Engineer: The target is a bacterial four helix bundle protein: MQEERRSISSYRDLVVWNAAVDLAVNCYDITTRFPAHELYGMTSQIRRSSTSIAANIAEGHGRESTGAFIQFLRIAQGSLKELETHMVISGRVGLIGQQEMDDILMKASHIGKMLRSMTRSLQRRTS

The starting nanobody, numbered sequentially along its chain, is: DVQLQASGGGSVQAGGSLRLSCVASQNVSSFPFTGWYRQVPGSQRERVALIFSGFTSYAGSVEGRFTISRDNAKNSIYLQMNNLKPEDSAVYYCRAFLRRSYWGQGTQVTVSS

This is the structural model for those sequences.
């Protein structure tokens, strides 16, 4: 009960995870407009990388080991960078508009800040 | 094409419960995500609850009061709504994503004080 009531770090995990889920849903929506020939190209890569962010956060949280959690947060950060790259490329080749790209990159940046802050906090608690 | 049929709305007093149902024309276990959204006039549809890659995600305003579930045998998605508040009054839409988003026709929930 005490640990559940004082789940401040658990609350932060829930916030970043929910933001990552919302980002993934946005990516599914945006890619529905991509041409059919991108289905197994950029559409697939964007959906996979965005889904991986949320999945890795959840996997790390479920482990409850701080060292394992940090490892999964780093994997989530890598998936986030992959998604950002796909968005920039999609904008440059004309698959998405500038405003759509900027909106996704802003949300990704916010998630990245949360992931980095959490990782640093957890590292201070381990050797 | 996916057809979604939403039902279960109605009028209830604050503190009451309702259960929304959404029947899909295809196997719901194959959808990347399914969920419930709600809309009041003049506003955008907002996420209430999602099933996404085996996770469930809730809007903060309904956490602990609403439960989303899925019954693969009945191709159905449910939203159990407990401890309803007047602020929960809205049209509720089920959503499923396969190759694109499909929406149910909506079902009205009205919570009176």
């Amino acid at each position: 009960m005490q640990e559940e009531r004082r789940s401040i770090s658990s609350y932060r995990d829930l916030v970043v995870w929910n933001a990552a889920v919302d980002l993934a849903v946005n990516c599914y929506d945006i890619t529905t407009r991509f041409p059919a020939h991108e289905l197994y190209g950029m559409t697939s890569q964007i959906r996979r990388s965005s889904t991986s962010i949320a999945a890795n956060i959840a996997e790390g949280h479920g482990r409850e080991s701080t060292g394992a959690f940090i490892q999964f947060l780093r994997i989530a950060q890598g998936s986030l960078k992959e998604l950002e790259t796909h968005m920039v490329i999609s904008g440059r080749v004309g698959l998405i508009g500038q405003q759509e790209m900027d909106d996704i990159l802003m949300k990704a940046s916010h998630i990245g800040k949360m992931l980095r802050s959490m990782t640093r906090s957890l590292q201070r608690r381990t050797s | 094409d996916v057809q979604l049929q939403a039902s279960g709305g109605g009028s209830v007093q604050a503190g009451g419960s309702l259960r929304l149902s959404c029947v899909a024309s295809q196997n719901v276990s194959s959808f990347p995500f399914t969920g419930w959204y709600r809309q009041v006039p003049g506003s955008q549809r907002e996420r209430v609850a999602l099933i996404f890659s085996g996770f469930t995600s809730y809007a903060g305003s309904v956490e602990g009061r609403f439960t989303i579930s899925r019954d693969n045998a009945k191709n159905s998605i449910y939203l159990q709504m407990n401890n309803l508040k007047p602020e929960d009054s809205a049209v509720y839409y089920c959503r499923a994503f396969l190759r694109r988003s499909y929406w149910g026709q909506g079902t009205q929930v009205t919570v009176s004080s």

Analyst: Every binding outcome here is a prediction, drawn from computed rather than measured structures of the two proteins together.

Engineer: What does arginine 95 to isoleucine do?

Analyst: It is predicted to be severely damaging, so the starting design remains the baseline. Arg95, in the binder's CDR3 loop, forms a salt bridge with the target's Asp29. Isoleucine has no charge to offer, and the variant finds no reliable placement.

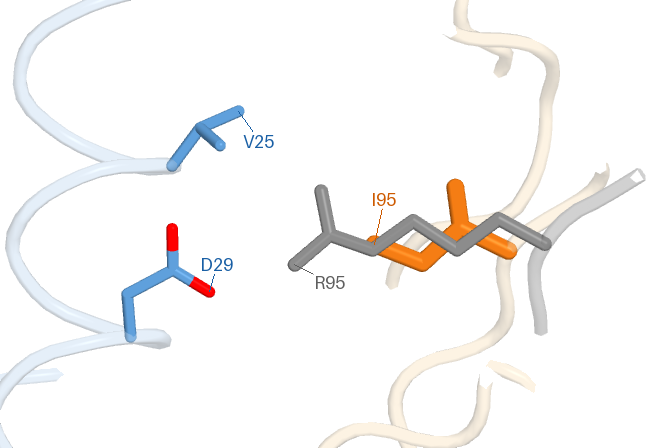
Arginine 95 to isoleucine near the target's Val25 and Asp29, with the old side chain gray, the new one orange and target residues blue. Each close-up shows one of several predicted models, with close polar atoms joined by dashes; the text goes by what most predictions agree on, which may be fewer bonds.

Engineer: How about serine 57 to alanine?

Analyst: Predicted binding is improved, making this the baseline. In CDR2, Ser57 rests against the target's Trp17 and hydrogen bonds to its Asn18. Alanine keeps only the Trp17 contact, and the binder's Glu63 now approaches the target's similarly charged Asp13. Neither change explains the gain, though a methyl group may suit the tryptophan ring better.

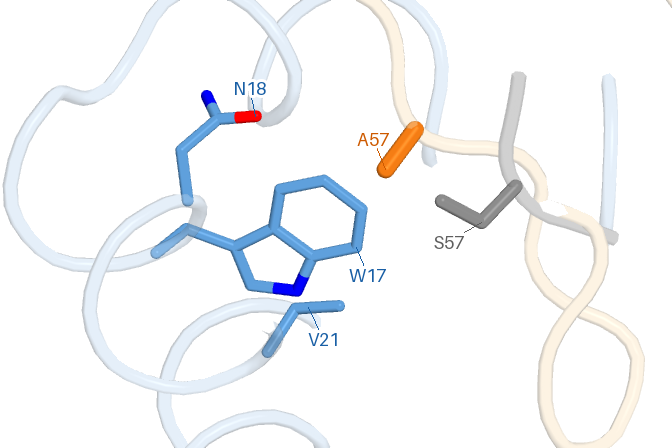
Serine 57 to alanine, with the target's Trp17, Asn18 and Val21.

Engineer: And phenylalanine 33 to leucine?

Analyst: That variant is predicted to bind more weakly and is dropped. Phe33, in CDR1, lies against the target's Val25 and Tyr28, whereas leucine reaches only Val25. The binder's Thr56 also loses its hydrogen bond to the target's Arg12. An aromatic ring probably spans this patch better.

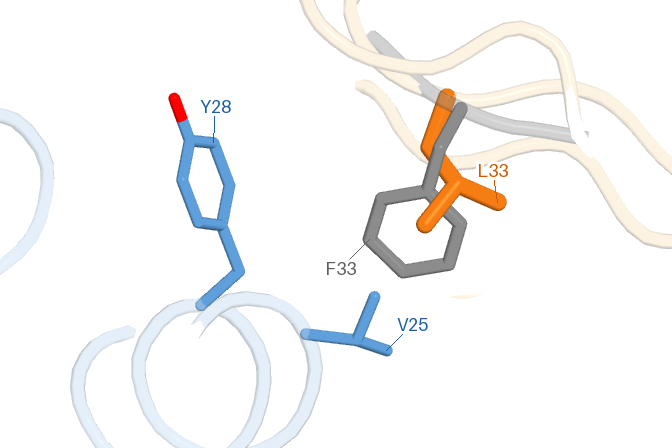
Phenylalanine 33 to leucine beside the target's Val25 and Tyr28.

Engineer: Suppose we combine phenylalanine 33 to tyrosine, phenylalanine 52 to methionine and arginine 95 to serine.

Analyst: Predicted binding is sharply reduced, and the baseline stands. No convincing complex emerges. The swaps alter both Phe33 and CDR2's Phe52, which covers the target's Ala24, Val25, Tyr28 and Thr51, while removing the salt bridge. That loss might suffice, but this round cannot apportion blame.

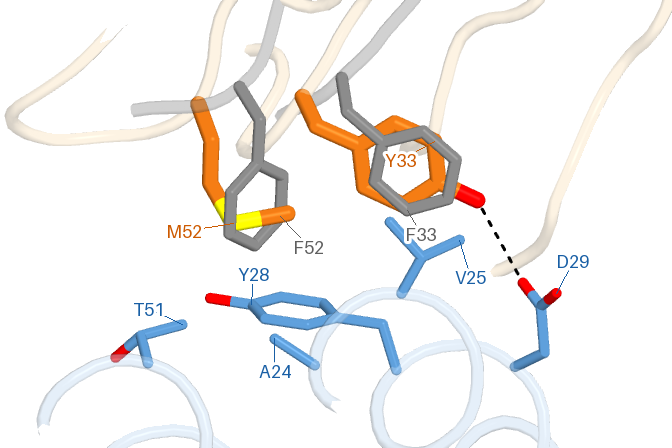
Phenylalanine 52 to methionine and phenylalanine 33 to tyrosine, with the target's Ala24, Val25, Tyr28, Asp29 and Thr51.

Engineer: What about arginine 95 to asparagine?

Analyst: It is predicted to be highly damaging, so arginine stays. The model cannot settle on a binding arrangement. Asparagine is polar but short and neutral, which suggests that the target's Asp29 needs arginine's charge, its reach or both.

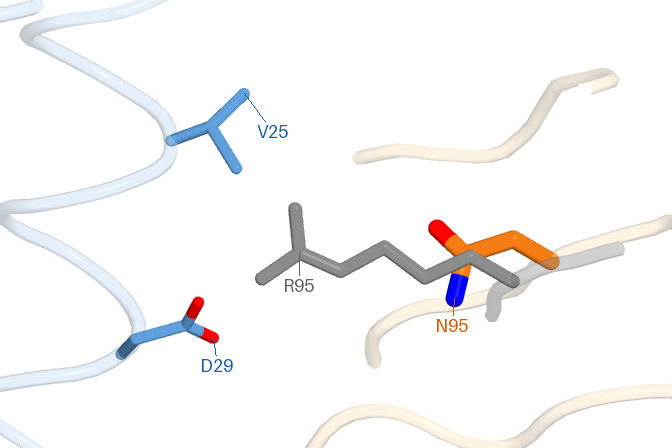
Arginine 95 to asparagine near the target's Val25 and Asp29.

Engineer: How does serine 101 to arginine fare?

Analyst: The variant is predicted to bind far more weakly and is set aside. Ser101, in CDR3, hydrogen bonds to the target's Asp29, and with arginine the docking becomes uncertain. Although the charges are complementary, a long side chain may crowd the binder's Arg95, which already serves that aspartate.

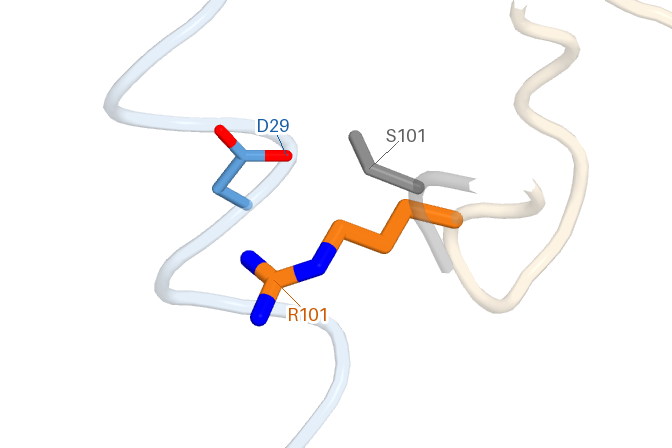
Serine 101 to arginine, with the target's Asp29.

Engineer: What happens with threonine 56 to isoleucine?

Analyst: This swap is predicted to be advantageous and joins the baseline. In CDR2, Thr56 hydrogen bonds to the target's Arg12, and isoleucine retains a bond through the backbone, so the hydroxyl seems dispensable. The binder's Phe52 loses touch with the target's Thr51, and its Phe97 with the target's Thr32. The contacts leave the improvement unexplained.

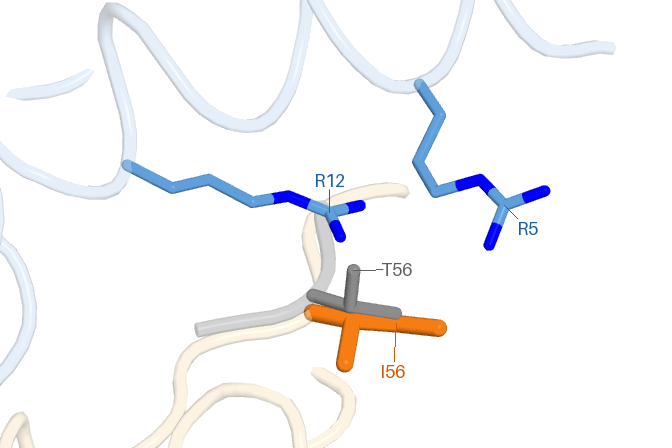
Threonine 56 to isoleucine beside the target's Arg5 and Arg12.

Engineer: Take phenylalanine 52 to asparagine, isoleucine 56 to phenylalanine and tyrosine 58 to tryptophan together.

Analyst: Predicted binding is greatly reduced, and none is kept. These CDR2 swaps yield no dependable complex. Tyr58 only grazed the target's Asn18, and Ile56 bonded through the backbone. Replacing Phe52 with a small polar group over the target's Ala24, Val25 and Tyr28 is a plausible cause, though it isn't isolated.

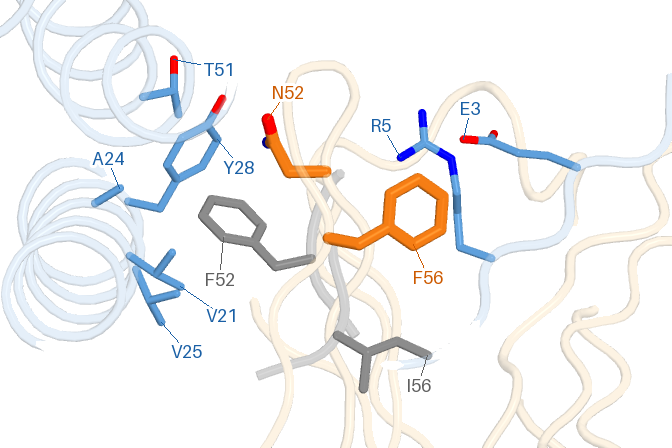
Phenylalanine 52 to asparagine and isoleucine 56 to phenylalanine, with target residues including Ala24, Val25 and Tyr28.

Engineer: And alanine 57 to tryptophan?

Analyst: It is predicted to be strongly damaging, so alanine remains. Tryptophan keeps the contact with the target's Trp17, adds Val21 and hydrogen bonds to Asn18. The binder's Arg47 and Arg99 also gain packing, against the target's Val25 and Leu39 respectively. But hydrogen bonds disappear between the binder's Arg47 and Asn18, and between its Ser101 and the target's Asp29. The bulk probably shifts the whole nanobody, at a cost the extra contacts don't repay.

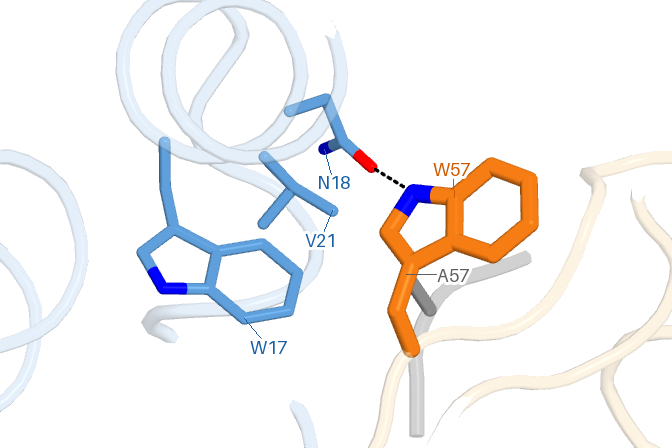
Alanine 57 to tryptophan among the target's Trp17, Asn18 and Val21.

Engineer: What of phenylalanine 33 to valine with tyrosine 58 to threonine?

Analyst: Predicted binding is reduced, leaving the baseline as it is. Valine makes no lasting contact where Phe33 met the target's Val25 and Tyr28, while threonine brushes the target's Asn18 much as tyrosine did. Given the leucine result, the missing ring is the likelier cause.

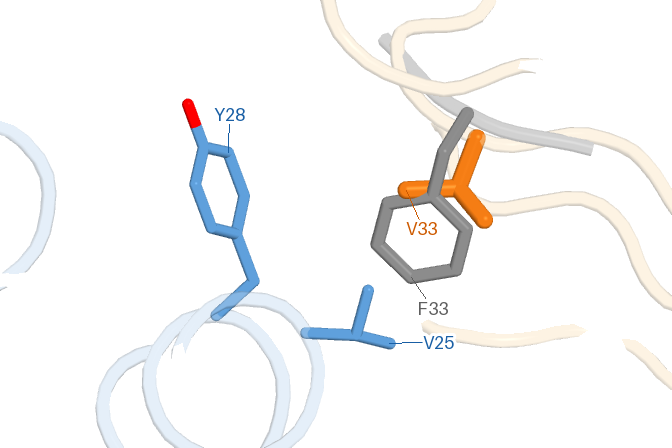
Phenylalanine 33 to valine, with the target's Val25 and Tyr28.

Engineer: How about phenylalanine 52 to glycine?

Analyst: That design is predicted to bind much more weakly and is discarded. Glycine removes the ring covering the target's Ala24, Val25 and Tyr28, and no trustworthy placement remains. This single swap points to Phe52 as an anchor, though glycine may also loosen the loop.

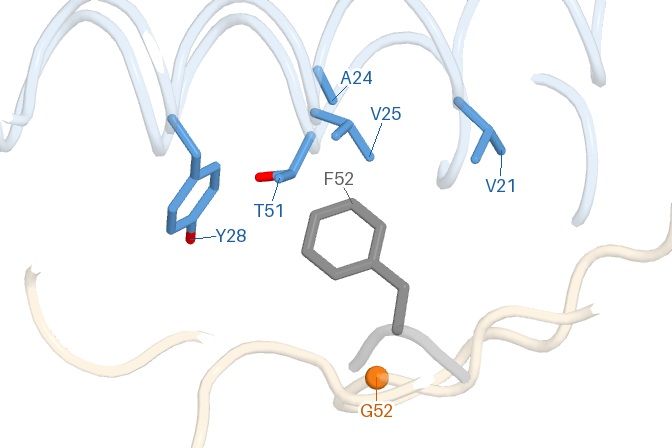
Phenylalanine 52 to glycine facing the target's Val21, Ala24, Val25, Tyr28 and Thr51.

Engineer: What does isoleucine 56 to alanine give?

Analyst: The swap is predicted to be damaging, so isoleucine stays. The backbone hydrogen bond to the target's Arg12 gives way to faint contact with its Arg12 and Trp17, although the binder's Phe52 regains the target's Thr51. A larger side chain may help hold this stretch in position.

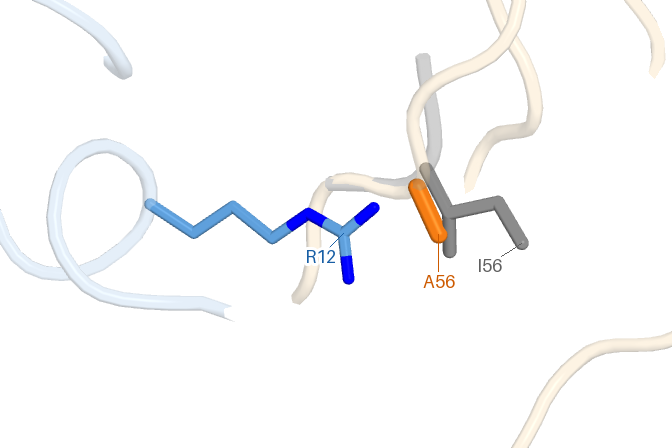
Isoleucine 56 to alanine near the target's Arg12.

Engineer: Consider phenylalanine 55 to tyrosine plus serine 101 to threonine.

Analyst: The pair is predicted to bind more tightly and becomes the baseline. In CDR2, Tyr55 keeps phenylalanine's contacts with the target's Tyr11, Trp17 and Ala55, and adds its Ala58. Thr101 preserves the hydrogen bond to the target's Asp29. Each retains the old chemistry in a slightly larger side chain, and either could supply the gain.

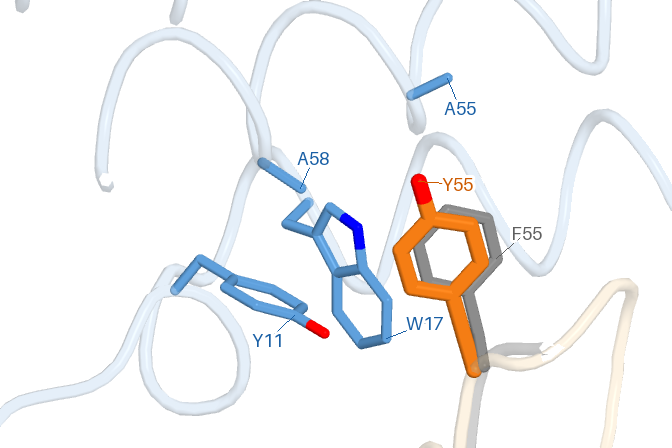
Phenylalanine 55 to tyrosine, with the target's Tyr11, Trp17, Ala55 and Ala58.

Engineer: What about leucine 50 to tryptophan, isoleucine 56 to threonine and arginine 99 to lysine?

Analyst: Together they are predicted to be very damaging, and all are dropped. The variant has no well-defined position on the target. CDR2's Leu50 only skimmed the target's Val21 and Val25, but tryptophan may be too large there. Thr56 undoes an earlier gain, while CDR3's Arg99 had a backbone hydrogen bond to the target's Thr32 that lysine could in principle keep. Their effects can't be separated.

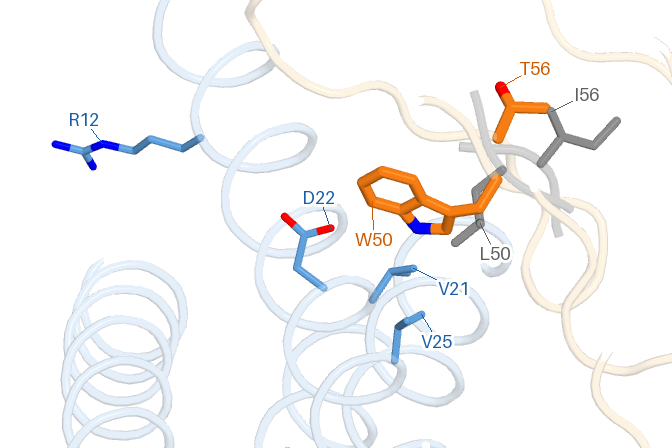
Leucine 50 to tryptophan and isoleucine 56 to threonine, with the target's Arg12, Val21, Asp22 and Val25.

Engineer: And phenylalanine 97 to glutamate?

Analyst: Predicted binding is heavily reduced, so phenylalanine is retained. Phe97, in CDR3, leans on the target's Tyr28 and the target's own Arg47. Glutamate might seem a partner for that arginine, yet no credible complex forms. It probably sacrifices useful ring packing and brings negative charge near the target's Asp29.

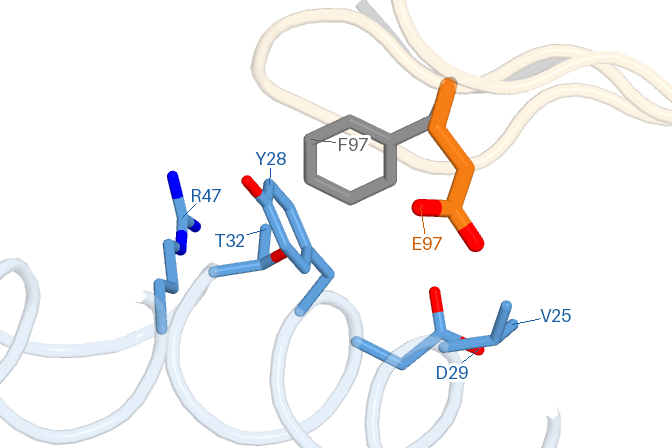
Phenylalanine 97 to glutamate, laid onto the earlier design's pose, with the target's Val25, Tyr28, Asp29, Thr32 and Arg47.

Engineer: How does proline 32 to valine do?

Analyst: It is predicted to be advantageous and enters the baseline. Both residues sit against the target's Tyr28 from CDR1, and the binder's Phe52 now picks up the target's Val25. Valine stays compact and nonpolar while freeing the backbone, which may let nearby rings settle better.

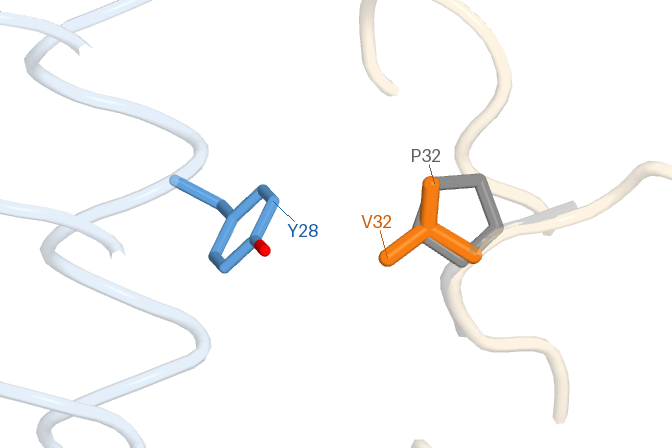
Proline 32 to valine beside the target's Tyr28.

Engineer: Suppose we make phenylalanine 52 to leucine, tyrosine 55 to phenylalanine and isoleucine 56 to threonine.

Analyst: This combination is predicted to bind more weakly, and the baseline holds. Leu52 merely brushes the target's Val21, giving up Ala24, Val25, Tyr28 and Thr51. Phe55 keeps the target's Trp17 but loses its Tyr11 and Ala58, while Thr56 retains the backbone bond to its Arg12. Thinner packing plausibly explains the decline, without singling out one swap.

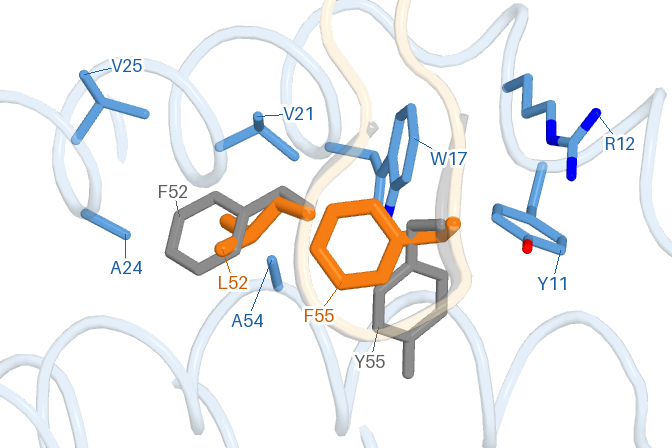
Tyrosine 55 to phenylalanine and phenylalanine 52 to leucine, with target residues including Tyr11, Trp17, Val21 and Val25.

Engineer: What happens with tyrosine 55 to histidine and arginine 100 to proline?

Analyst: Predicted binding is steeply reduced, so neither is adopted. His55 touches the target's Tyr11 and Trp17 and hydrogen bonds to Tyr11, but misses its Ala58. In CDR3, Pro100 grazes the target's Thr32 as arginine did. The binder's Ile56 and Thr101 lose their hydrogen bonds to the target's Arg12 and Asp29. The smaller, more polar ring could be responsible, or proline could distort its loop.

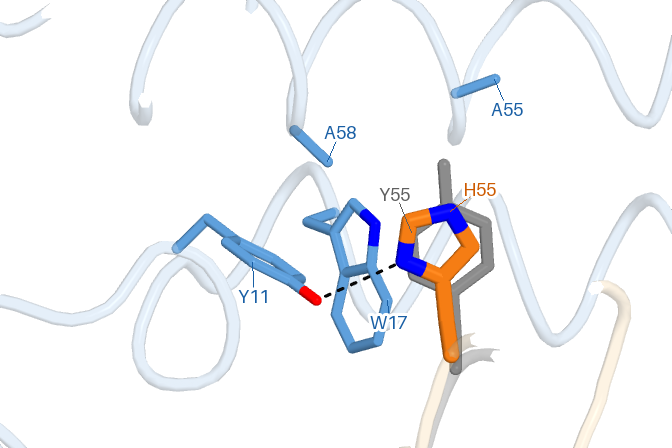
Tyrosine 55 to histidine, with the target's Tyr11, Trp17, Ala55 and Ala58.

Engineer: And tyrosine 55 to tryptophan, isoleucine 56 to leucine and tyrosine 58 to glutamine?

Analyst: The trio is predicted to be advantageous and becomes the baseline. Trp55 keeps the target's Trp17 and trades its Tyr11 and Ala58 for Val21, Ala54 and Ala55, a nonpolar surface that should suit a broad ring. Leu56 exchanges the bond to the target's Arg12 for packing against its Arg5 and Arg6. Gln58 only lightly touches the target's Arg6 and Asn18. No swap can take individual credit.

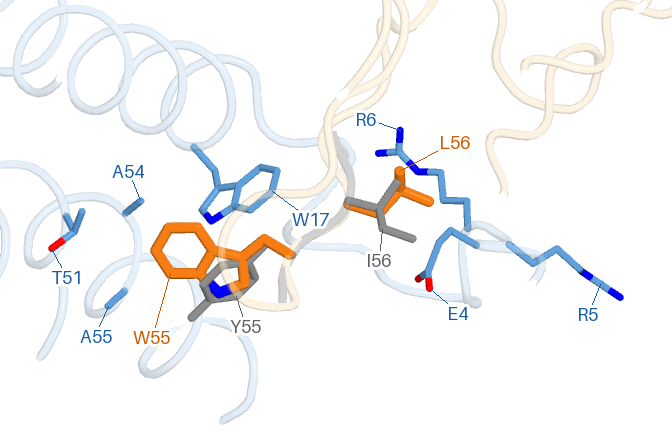
Tyrosine 55 to tryptophan and isoleucine 56 to leucine, with target residues including Arg5, Arg6, Trp17, Ala54 and Ala55.

Engineer: Which design is best overall?

Analyst: That one, which carries Val32, Trp55, Leu56, Ala57, Gln58 and Thr101: DVQLQASGGGSVQAGGSLRLSCVASQNVSSFVFTGWYRQVPGSQRERVALIFSGWLAQAGSVEGRFTISRDNAKNSIYLQMNNLKPEDSAVYYCRAFLRRTYWGQGTQVTVSS

It is predicted to bind far more tightly than the start, with a confidently modeled interface. Its framework also engages the target's N-terminal strand: Ile68 and Arg70 form backbone hydrogen bonds with the target's Glu4 and Gln2 respectively, and Arg70 makes a salt bridge to Glu4.

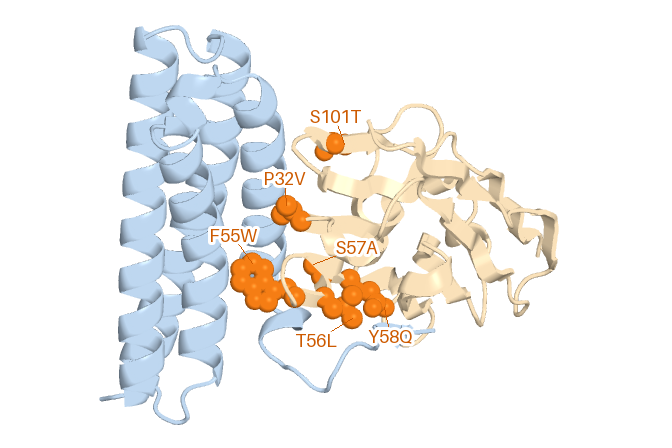
The whole final complex, with the target pale blue, the binder pale orange and side chains that differ from the start as orange spheres.

Engineer: So what does this target want from a binder?

Analyst: The predictions favor phenylalanines at binder positions 33, 52 and 97, with valine at 32, covering the helical surface around the target's Val25 and Tyr28. For the target's Asp29, they favor arginine at 95 and a small hydroxyl side chain at 101. The binder's framework Arg47 pairs with the target's Asp22, although no round tests it.

Near the target's Trp17, they favor a large aromatic at binder position 55, a sizable aliphatic residue at 56 and alanine at 57. They disfavor removing the charge at 95, replacing the central rings with smaller or charged groups, and putting bulk at 57 or 101.